# Nanobody substitutions against a bacterial YcfA-like protein

The target was a YcfA-like protein from bacteria.

Target sequence: MTKIDKLIARLLAKPKDLTFDELVAIFKSFGFEVGNKGKTSGSRVEFYSEELDISFYTHKPHPSSIVKSYVIKEVIVFLKEKELL

Starting nanobody, numbered sequentially along the chain: EVQLVESGGGLVQPGGSLRLSCTASGMINRIIVMGWYRQAPGNQRELAATIASDGSANYADSVKGRFTISRDKNTVYLQMNSLKPEDTAVYYCHLLERLSAILTASYWGQGTQVTVSS

The two are predicted to dock like this:
């Protein structure tokens, strides 16, 4: 079982300790790029898939690196609606 | 193509037990996770339990301590003890498969009815 497969399995279990770096790794495993477009906008982050021409927007967690539970739920919904999960 | 077939649902009294099973058939590359979701009338389909390919299990808070998920190769089981009327739902088997470095596929069973009636 690969590290990415473990992260995806963990995501589906709605974890309370998923870090932002782990979320980035999950999105990259589905072919998304990550970044801030244009000017500096603080903690705003875009996950963009060129192949699918879709985006998921969120903010970096603060002050900890742990992704909030509502974001986990939104990510799961997004990936399922896009048939990635 | 992977197909999932559930069994073990039925009618049970509160406090009773049921054991669900789900067998995956077809050409399976690599299983990431198998699990059970449930959908009560008027509600969204919700996670009940998952088991990853390394054997690690996770449970919804509402079923912790009462439900146990286990897996033997391509068959996943859900032991449901101390059943409550709130557990009444259609239970769906789920499998997430790794197809390639960037591709996964999700498969669902037809569902099996669990009814806990007083």
């Amino acid at each position: 079982m690969t590290k990415i497969d473990k992260l995806i399995a963990r995501l589906l279990a709605k974890p309370k300790d998923l870090t932002f770096d782990e979320l980035v790794a999950i999105f990259k495993s589905f072919g998304f790029e990550v970044g801030n477009k244009g000017k500096t906008s603080g903690s705003r982050v875009e996950f963009y898939s060129e192949e699918l021409d879709i985006s998921f927007y969120t903010h970096k967690p603060h002050p900890s690196s742990i992704v909030k539970s509502y974001v986990i739920k939104e990510v799961i919904v997004f990936l399922k609606e896009k048939e990635l999960l | 193509e992977v197909q999932l077939v559930e069994s073990g649902g039925g009618l049970v009294q509160p406090g009773g037990s049921l054991r669900l099973s789900c067998t995956a058939s077809g050409m399976i590359n690599r299983i990431i996770v198998m699990g059970w979701y449930r959908q009560a009338p008027g509600n969204q389909r919700e996670l009940a339990a998952t088991i990853a390919s390394d054997g690690s299990a996770n449970y919804a808070d509402s079923v912790k301590g009462r439900f146990t998920i286990s897996r033997d190769k391509n068959t996943v089981y859900l032991q449901m003890n101390s059943l409550k009327p709130e557990d009444t739902a259609v239970y769906y088997c789920h499998l997430l498969e790794r197809l390639s470095a960037i591709l996964t596929a999700s498969y669902w069973g037809q569902g099996t009815q669990v009814t806990v009636s007083s």

All structures and binding outcomes here came from computational prediction, and none was measured.

## Variant 1

With p.Ile32Tyr + p.Thr104Phe, computed binding went down. In the starting binder, Ile32 of CDR1 had rested against target Asp5 and Ala9, while Thr104 of CDR3 hydrogen-bonded to the backbone of target Leu84. The variant could not be placed reliably. Crowding by the rings or loss of the threonine hydroxyl may have contributed.

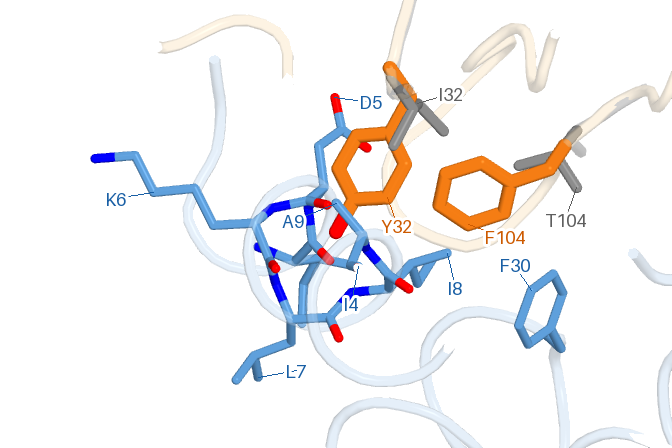
p.Ile32Tyr + p.Thr104Phe overlaid on the earlier pose near target Asp5, Ile8 and Ala9, with old side chains gray, new ones orange and target residues blue. Dashes in these pictures mark polar contacts in a single prediction; some don't hold up in repeat predictions, and the text doesn't count them.

## Variant 2

The pair p.Leu96Ser + p.Arg98Ile was predicted to impair binding. In CDR3, Leu96 had touched target Leu85 and Arg98 had formed a salt bridge with target Asp5. Serine offers little nonpolar surface and isoleucine has no charge, which may explain why no dependable pose emerged.

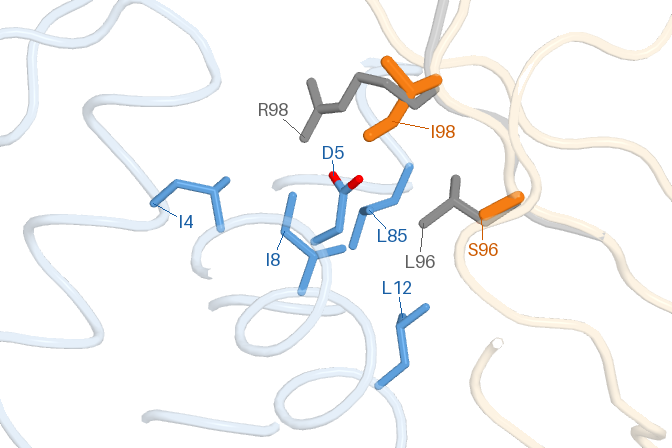
p.Leu96Ser + p.Arg98Ile overlaid on the earlier pose near target Asp5 and Leu85.

## Variant 3

A predicted loss followed p.Leu96Ile + p.Arg98Gly. Isoleucine kept binder position 96 hydrophobic, though differently branched, while glycine removed the charge that had paired with target Asp5. The binding geometry was uncertain, and the starting design remained the running best.

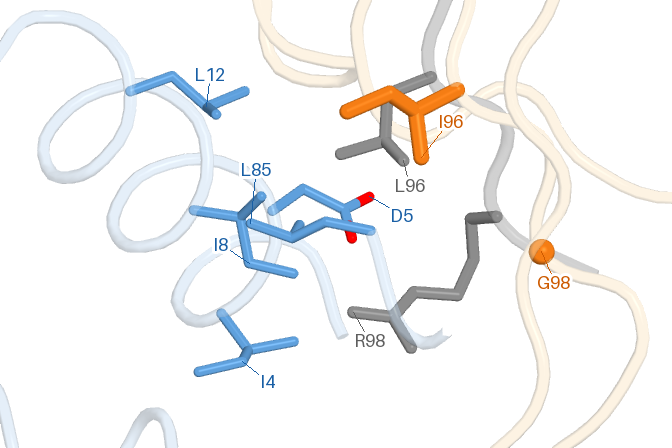
p.Leu96Ile + p.Arg98Gly with target Asp5, Ile8 and Leu85.

## Variant 4

Under p.Ile32His + p.Thr104Tyr, the modelled interaction got weaker. Rings again replaced the small, branched side chains beside target Asp5, Ala9 and Leu84. With no trustworthy pose, neither substitution could be singled out.

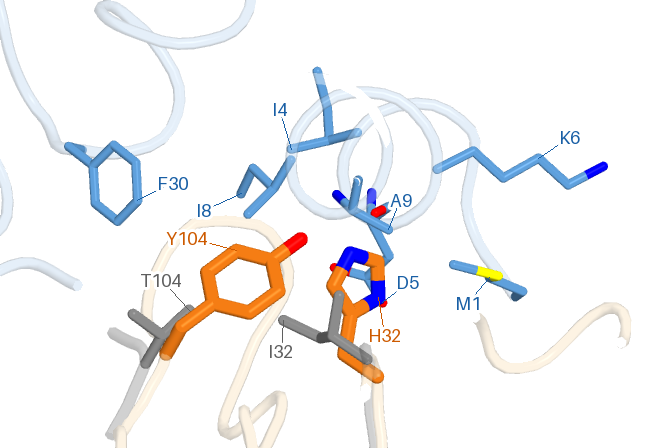
p.Ile32His + p.Thr104Tyr overlaid on the earlier pose near target Asp5, Ala9 and Phe30.

## Variant 5

With p.Ala52Leu + p.Leu103Arg, computed binding went up. In CDR2, Ala52 had touched target Met1, and the longer leucine reached Ala9 as well. In CDR3, Leu103 had lacked a stable partner, whereas arginine grazed target Glu83. Added nonpolar contact and complementary charge could both have helped.

Elsewhere, binder Asp54 gained a salt bridge to target Lys6 and binder Ile102 met target Phe30. Binder Ile32 and Asn58 lost contact with target Ala9 and Ala13, respectively. Both substitutions entered the running best.

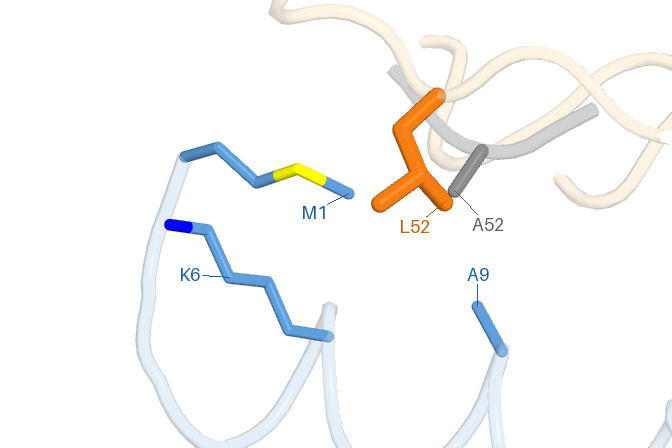
p.Ala52Leu with target Met1, Lys6 and Ala9.

## Variant 6

Introducing p.Ala57Thr + p.Thr104Tyr left predicted binding essentially unchanged. Binder position 57, in CDR2, had no lasting target contact in either form. Tyr104 kept the backbone-to-backbone hydrogen bond with target Leu84 but gave up threonine's additional bond there. It hydrogen-bonded to target Asp5 and lay against Asp5, Ile8, Phe30 and Leu85. These richer contacts did not explain the flat result, and neither substitution was retained.

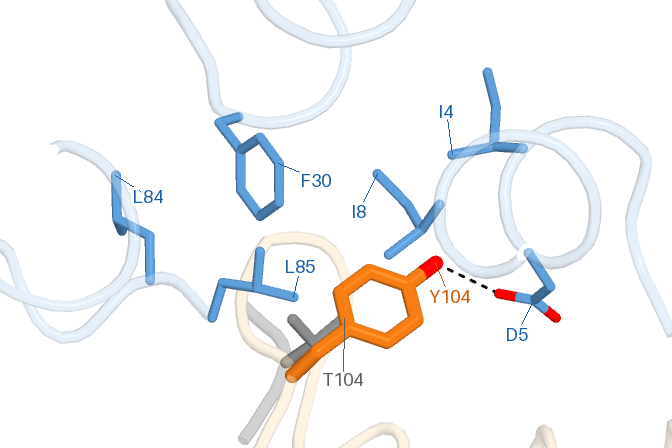
p.Thr104Tyr with target Asp5, Ile8, Phe30 and Leu84.

## Variant 7

A large predicted loss came with p.Ile32Leu + p.Ala101Val. Binder Ile32 had leaned on target Asp5, and Ala101 in CDR3 had just brushed target Ser29. Both changes were chemically mild, yet no reliable pose remained. Side-chain shape may have mattered, but the contacts did not show how.

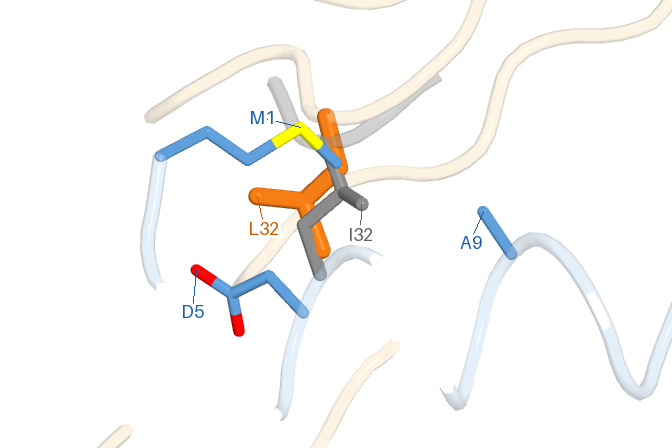
p.Ile32Leu with target Met1, Asp5 and Ala9.

## Variant 8

The CDR3 pair p.His94Ile + p.Leu96Trp was predicted to impair binding severely. His94 had lightly touched target Leu12, and Leu96 had sat against target Leu85. Tryptophan may have been too bulky for this nonpolar patch, although the unresolved pose left that uncertain.

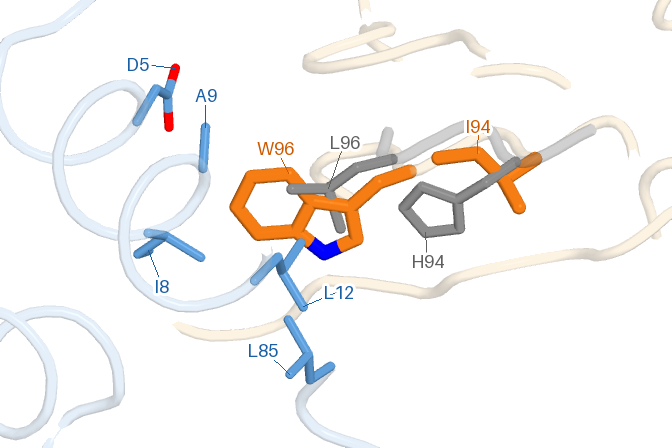
p.His94Ile + p.Leu96Trp with target Ile8, Leu12 and Leu85.

## Variant 9

After p.Arg30His + p.Arg103Val, the modelled interaction got much weaker. Binder Arg30, in CDR1, had formed a salt bridge with target Asp5, and Arg103 had skimmed target Glu83. Removing two positive charges near these acids plausibly hurt, since histidine is shorter and mostly neutral and valine is nonpolar. No convincing pose was found.

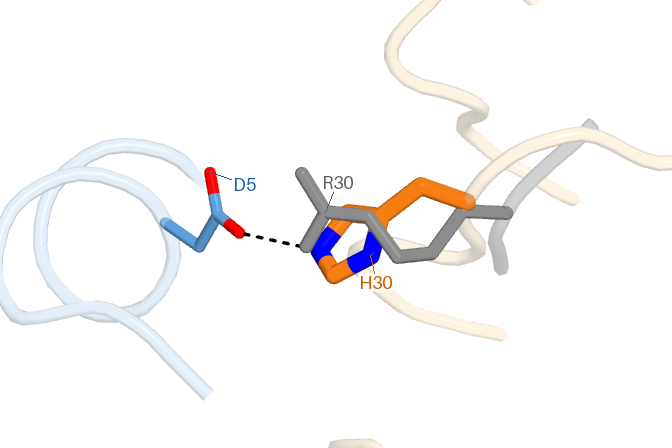
p.Arg30His with target Asp5.

## Variant 10

With p.Thr104Tyr + p.Ser106Asp, computed binding went up sharply. Tyr104 replaced threonine with the same contacts as in variant 6, its ring against target Ile8 and Phe30 and its hydroxyl bonded to Asp5. Further along CDR3, Ser106 had only grazed target Leu85, whereas aspartate met Leu12 and formed a salt bridge with Lys80. Binder Tyr37, His94 and Leu96 also settled against target Ala13, Leu12 and Ile8, respectively.

Comparison with variant 6 suggested that the new charge pair mattered, alone or with the tyrosine, but Asp106 was never tested by itself. Both substitutions were carried forward.

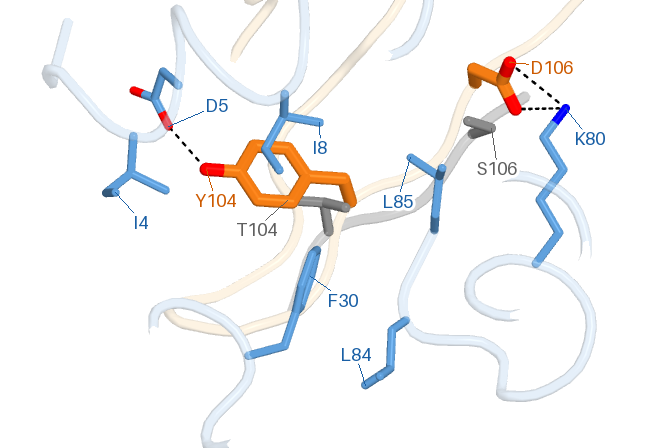
p.Thr104Tyr + p.Ser106Asp with target Asp5, Ile8, Phe30 and Lys80.

## Variant 11

The pair p.Val33Ala + p.Ile102Met was predicted to improve binding. Shortening Val33 in CDR1 reduced its contact with target Ala9 to a light touch. Met102 in CDR3 brushed target Ser29, Phe30 and Leu84, as isoleucine had, and added Gly31. Binder Arg98 lost its close packing with target Asp5 but kept the salt bridge. These small shifts gave no clear reason for the gain. The variant became the running best.

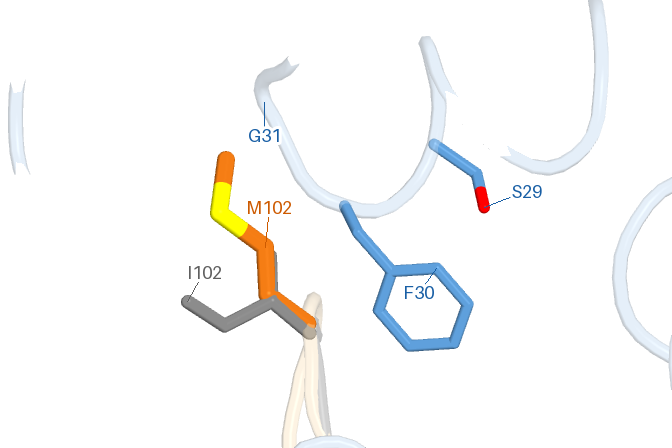
p.Ile102Met with target Ser29, Phe30 and Gly31.

## Variant 12

Computed binding went down with p.Arg98Ser + p.Tyr104Phe. Binder Ser98 made no persistent contact in place of the salt bridge to target Asp5. Phe104 preserved the ring contacts and backbone bond, and added target Ile4, but had no hydroxyl for Asp5. Losing both polar links to that aspartate was a likely cause. Framework Leu47 also left target Ala13.

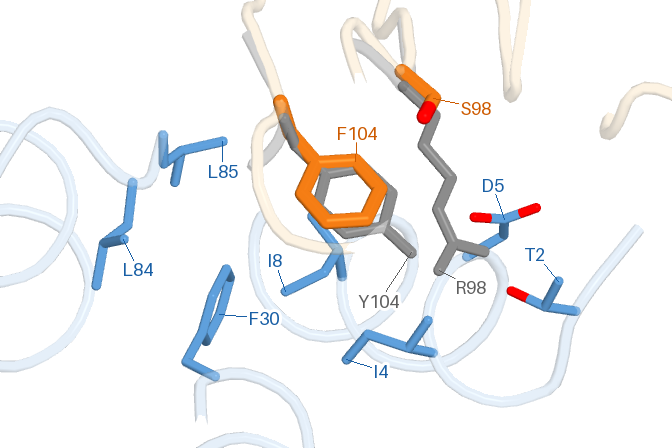
p.Arg98Ser + p.Tyr104Phe with target Ile4, Asp5, Ile8 and Phe30.

## Variant 13

Combining p.Ile32Thr + p.Arg103Ile produced a steep predicted loss. Binder Thr32 kept the contact with target Asp5 and added Met1. Arg103, which in the running best hydrogen-bonded to the backbone of target Glu83, gave way to an isoleucine resting on Leu84. Nonpolar contact may have been a poor replacement for that bond, though the more polar residue at 32 could also have contributed.

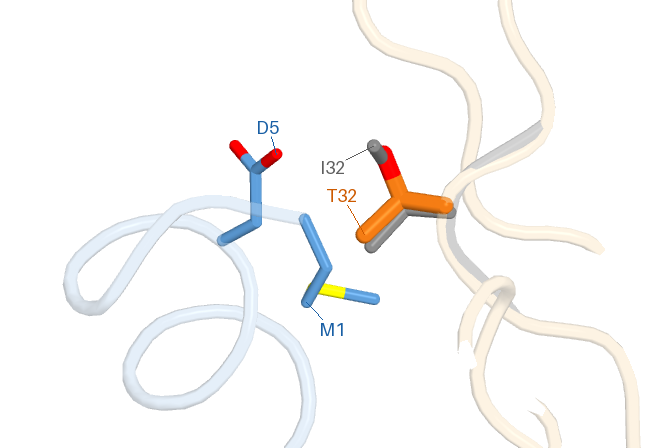
p.Ile32Thr with target Met1 and Asp5.

## Variant 14

The modelled interaction got far weaker with p.Arg103Gly + p.Tyr104Ala. Binder Gly103 merely skimmed target Leu84, and Ala104 only brushed Leu84 and Leu85. The hydrogen bonds to target Asp5, Glu83 and Leu84 disappeared along with the ring contacts, suggesting that this CDR3 segment had been an anchor. Binder Leu47 and Asp54 also lost their hold on target Ala13 and Met1, respectively.

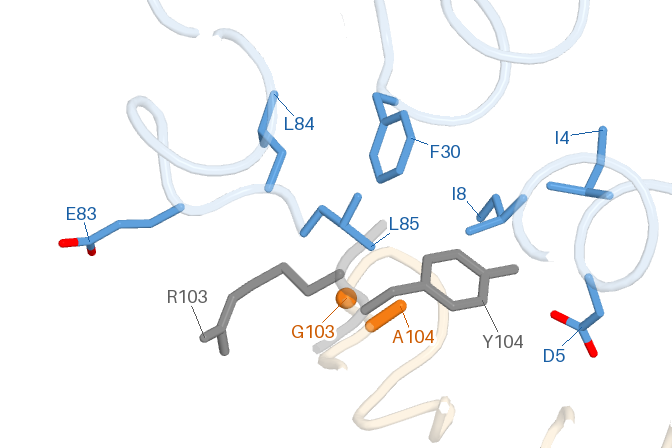
p.Arg103Gly + p.Tyr104Ala with target Asp5, Phe30, Glu83 and Leu84.

## Variant 15

For p.Ile32Tyr + p.Arg103Leu, computed binding fell steeply. The binder gained bulk where Ile32 had met target Asp5, and lost the side chain that had bonded to the backbone of target Glu83. Either could have been responsible, and the pose was too uncertain to interpret.

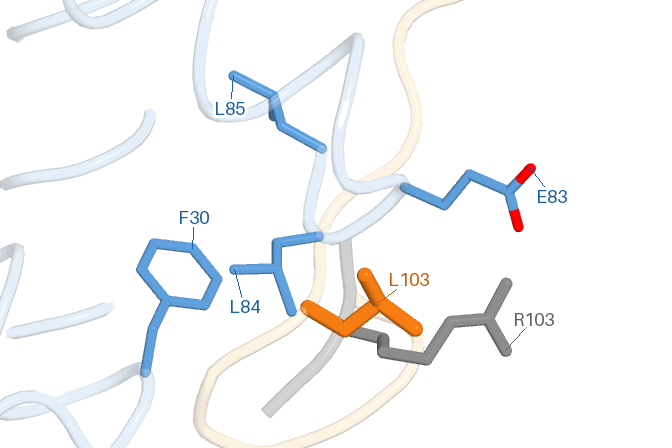
p.Arg103Leu overlaid on the earlier pose near target Glu83, Leu84 and Leu85.

## Variant 16

The pair p.Leu96Tyr + p.Tyr104Gly brought a major predicted loss, with no credible pose. Binder Leu96 had fitted against target Ile8, Ala9 and Leu12, where a larger ring might not fit. Glycine at 104 removed the side chain that had spanned target Asp5, Ile8 and Phe30, and may have loosened the loop.

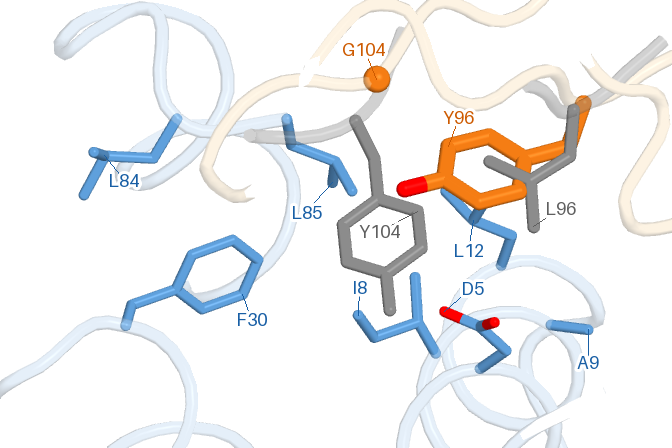
p.Leu96Tyr + p.Tyr104Gly with target Asp5, Ile8, Leu12 and Phe30.

## Variant 17

Finally, or rather as the next change to the same running best, p.Leu96His + p.Arg103Gln was predicted to impair binding greatly. Histidine put a polar ring where leucine had met nonpolar target Ile8, Ala9 and Leu12. Glutamine can donate hydrogen bonds, but may have lacked arginine's reach and charge near target Glu83. No reliable pose was available to test either explanation.

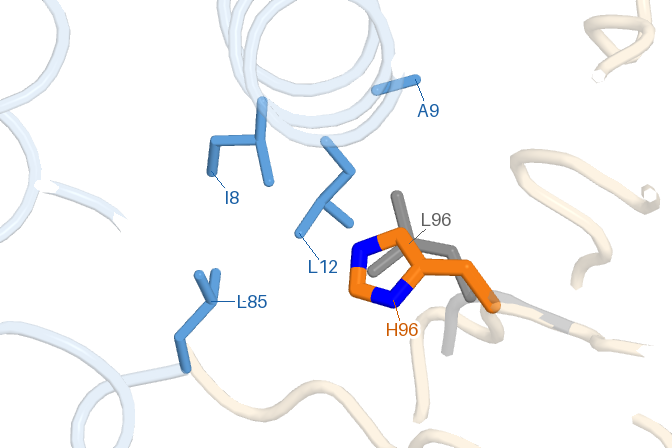
p.Leu96His with target Ile8, Ala9 and Leu12.

## The overall best and what the predictions favored

Variant 11 was the overall best, carrying p.Val33Ala + p.Ala52Leu + p.Ile102Met + p.Leu103Arg + p.Thr104Tyr + p.Ser106Asp. Its interface was modelled with confidence, and its predicted binding was far stronger than at the start.

Final sequence: EVQLVESGGGLVQPGGSLRLSCTASGMINRIIAMGWYRQAPGNQRELAATILSDGSANYADSVKGRFTISRDKNTVYLQMNSLKPEDTAVYYCHLLERLSAMRYADYWGQGTQVTVSS

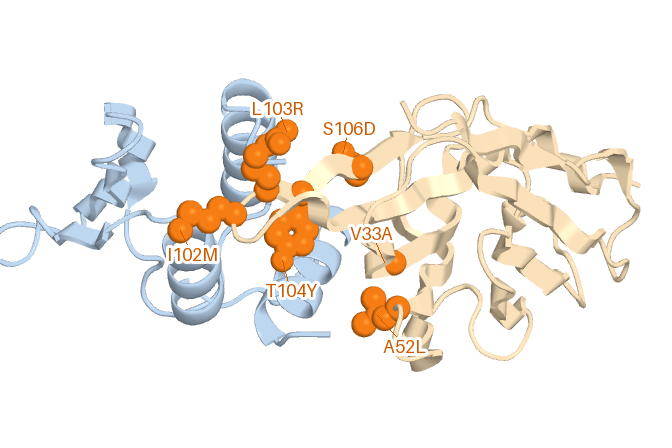
The final complex, with the target pale blue, the binder pale orange and side chains that differ from the start as orange spheres.

The predictions favored nonpolar contact along the target helix bearing Ile8, Ala9, Leu12 and Ala13. Binder Leu96 covered the first three, supported by His94 at Leu12 and framework Tyr37 and Leu47 at Ala13. Binder Leu52 lay against target Met1 and Lys6, and Ile32 against Asp5. At binder position 104, tyrosine offered a ring for target Ile8 and Phe30, a hydroxyl for Asp5 and a backbone bond to Leu84.

Around this patch, the predictions favored complementary charges and hydrogen bonds. Binder Arg98 paired with target Asp5, Asp54 with Lys6 and Asp106 with Lys80. Binder Arg103 bonded to the backbone of target Glu83, and framework Gln44 to target Lys73.

Because substitutions came in pairs, individual preferences remained inferences. Within that limit, the predictions favored keeping Ile32 and Leu96, even over their isomers, and avoiding rings or polar side chains at those positions. They also disfavored shrinking Tyr104 or replacing the binder's arginines at 30, 98 and 103 with uncharged residues.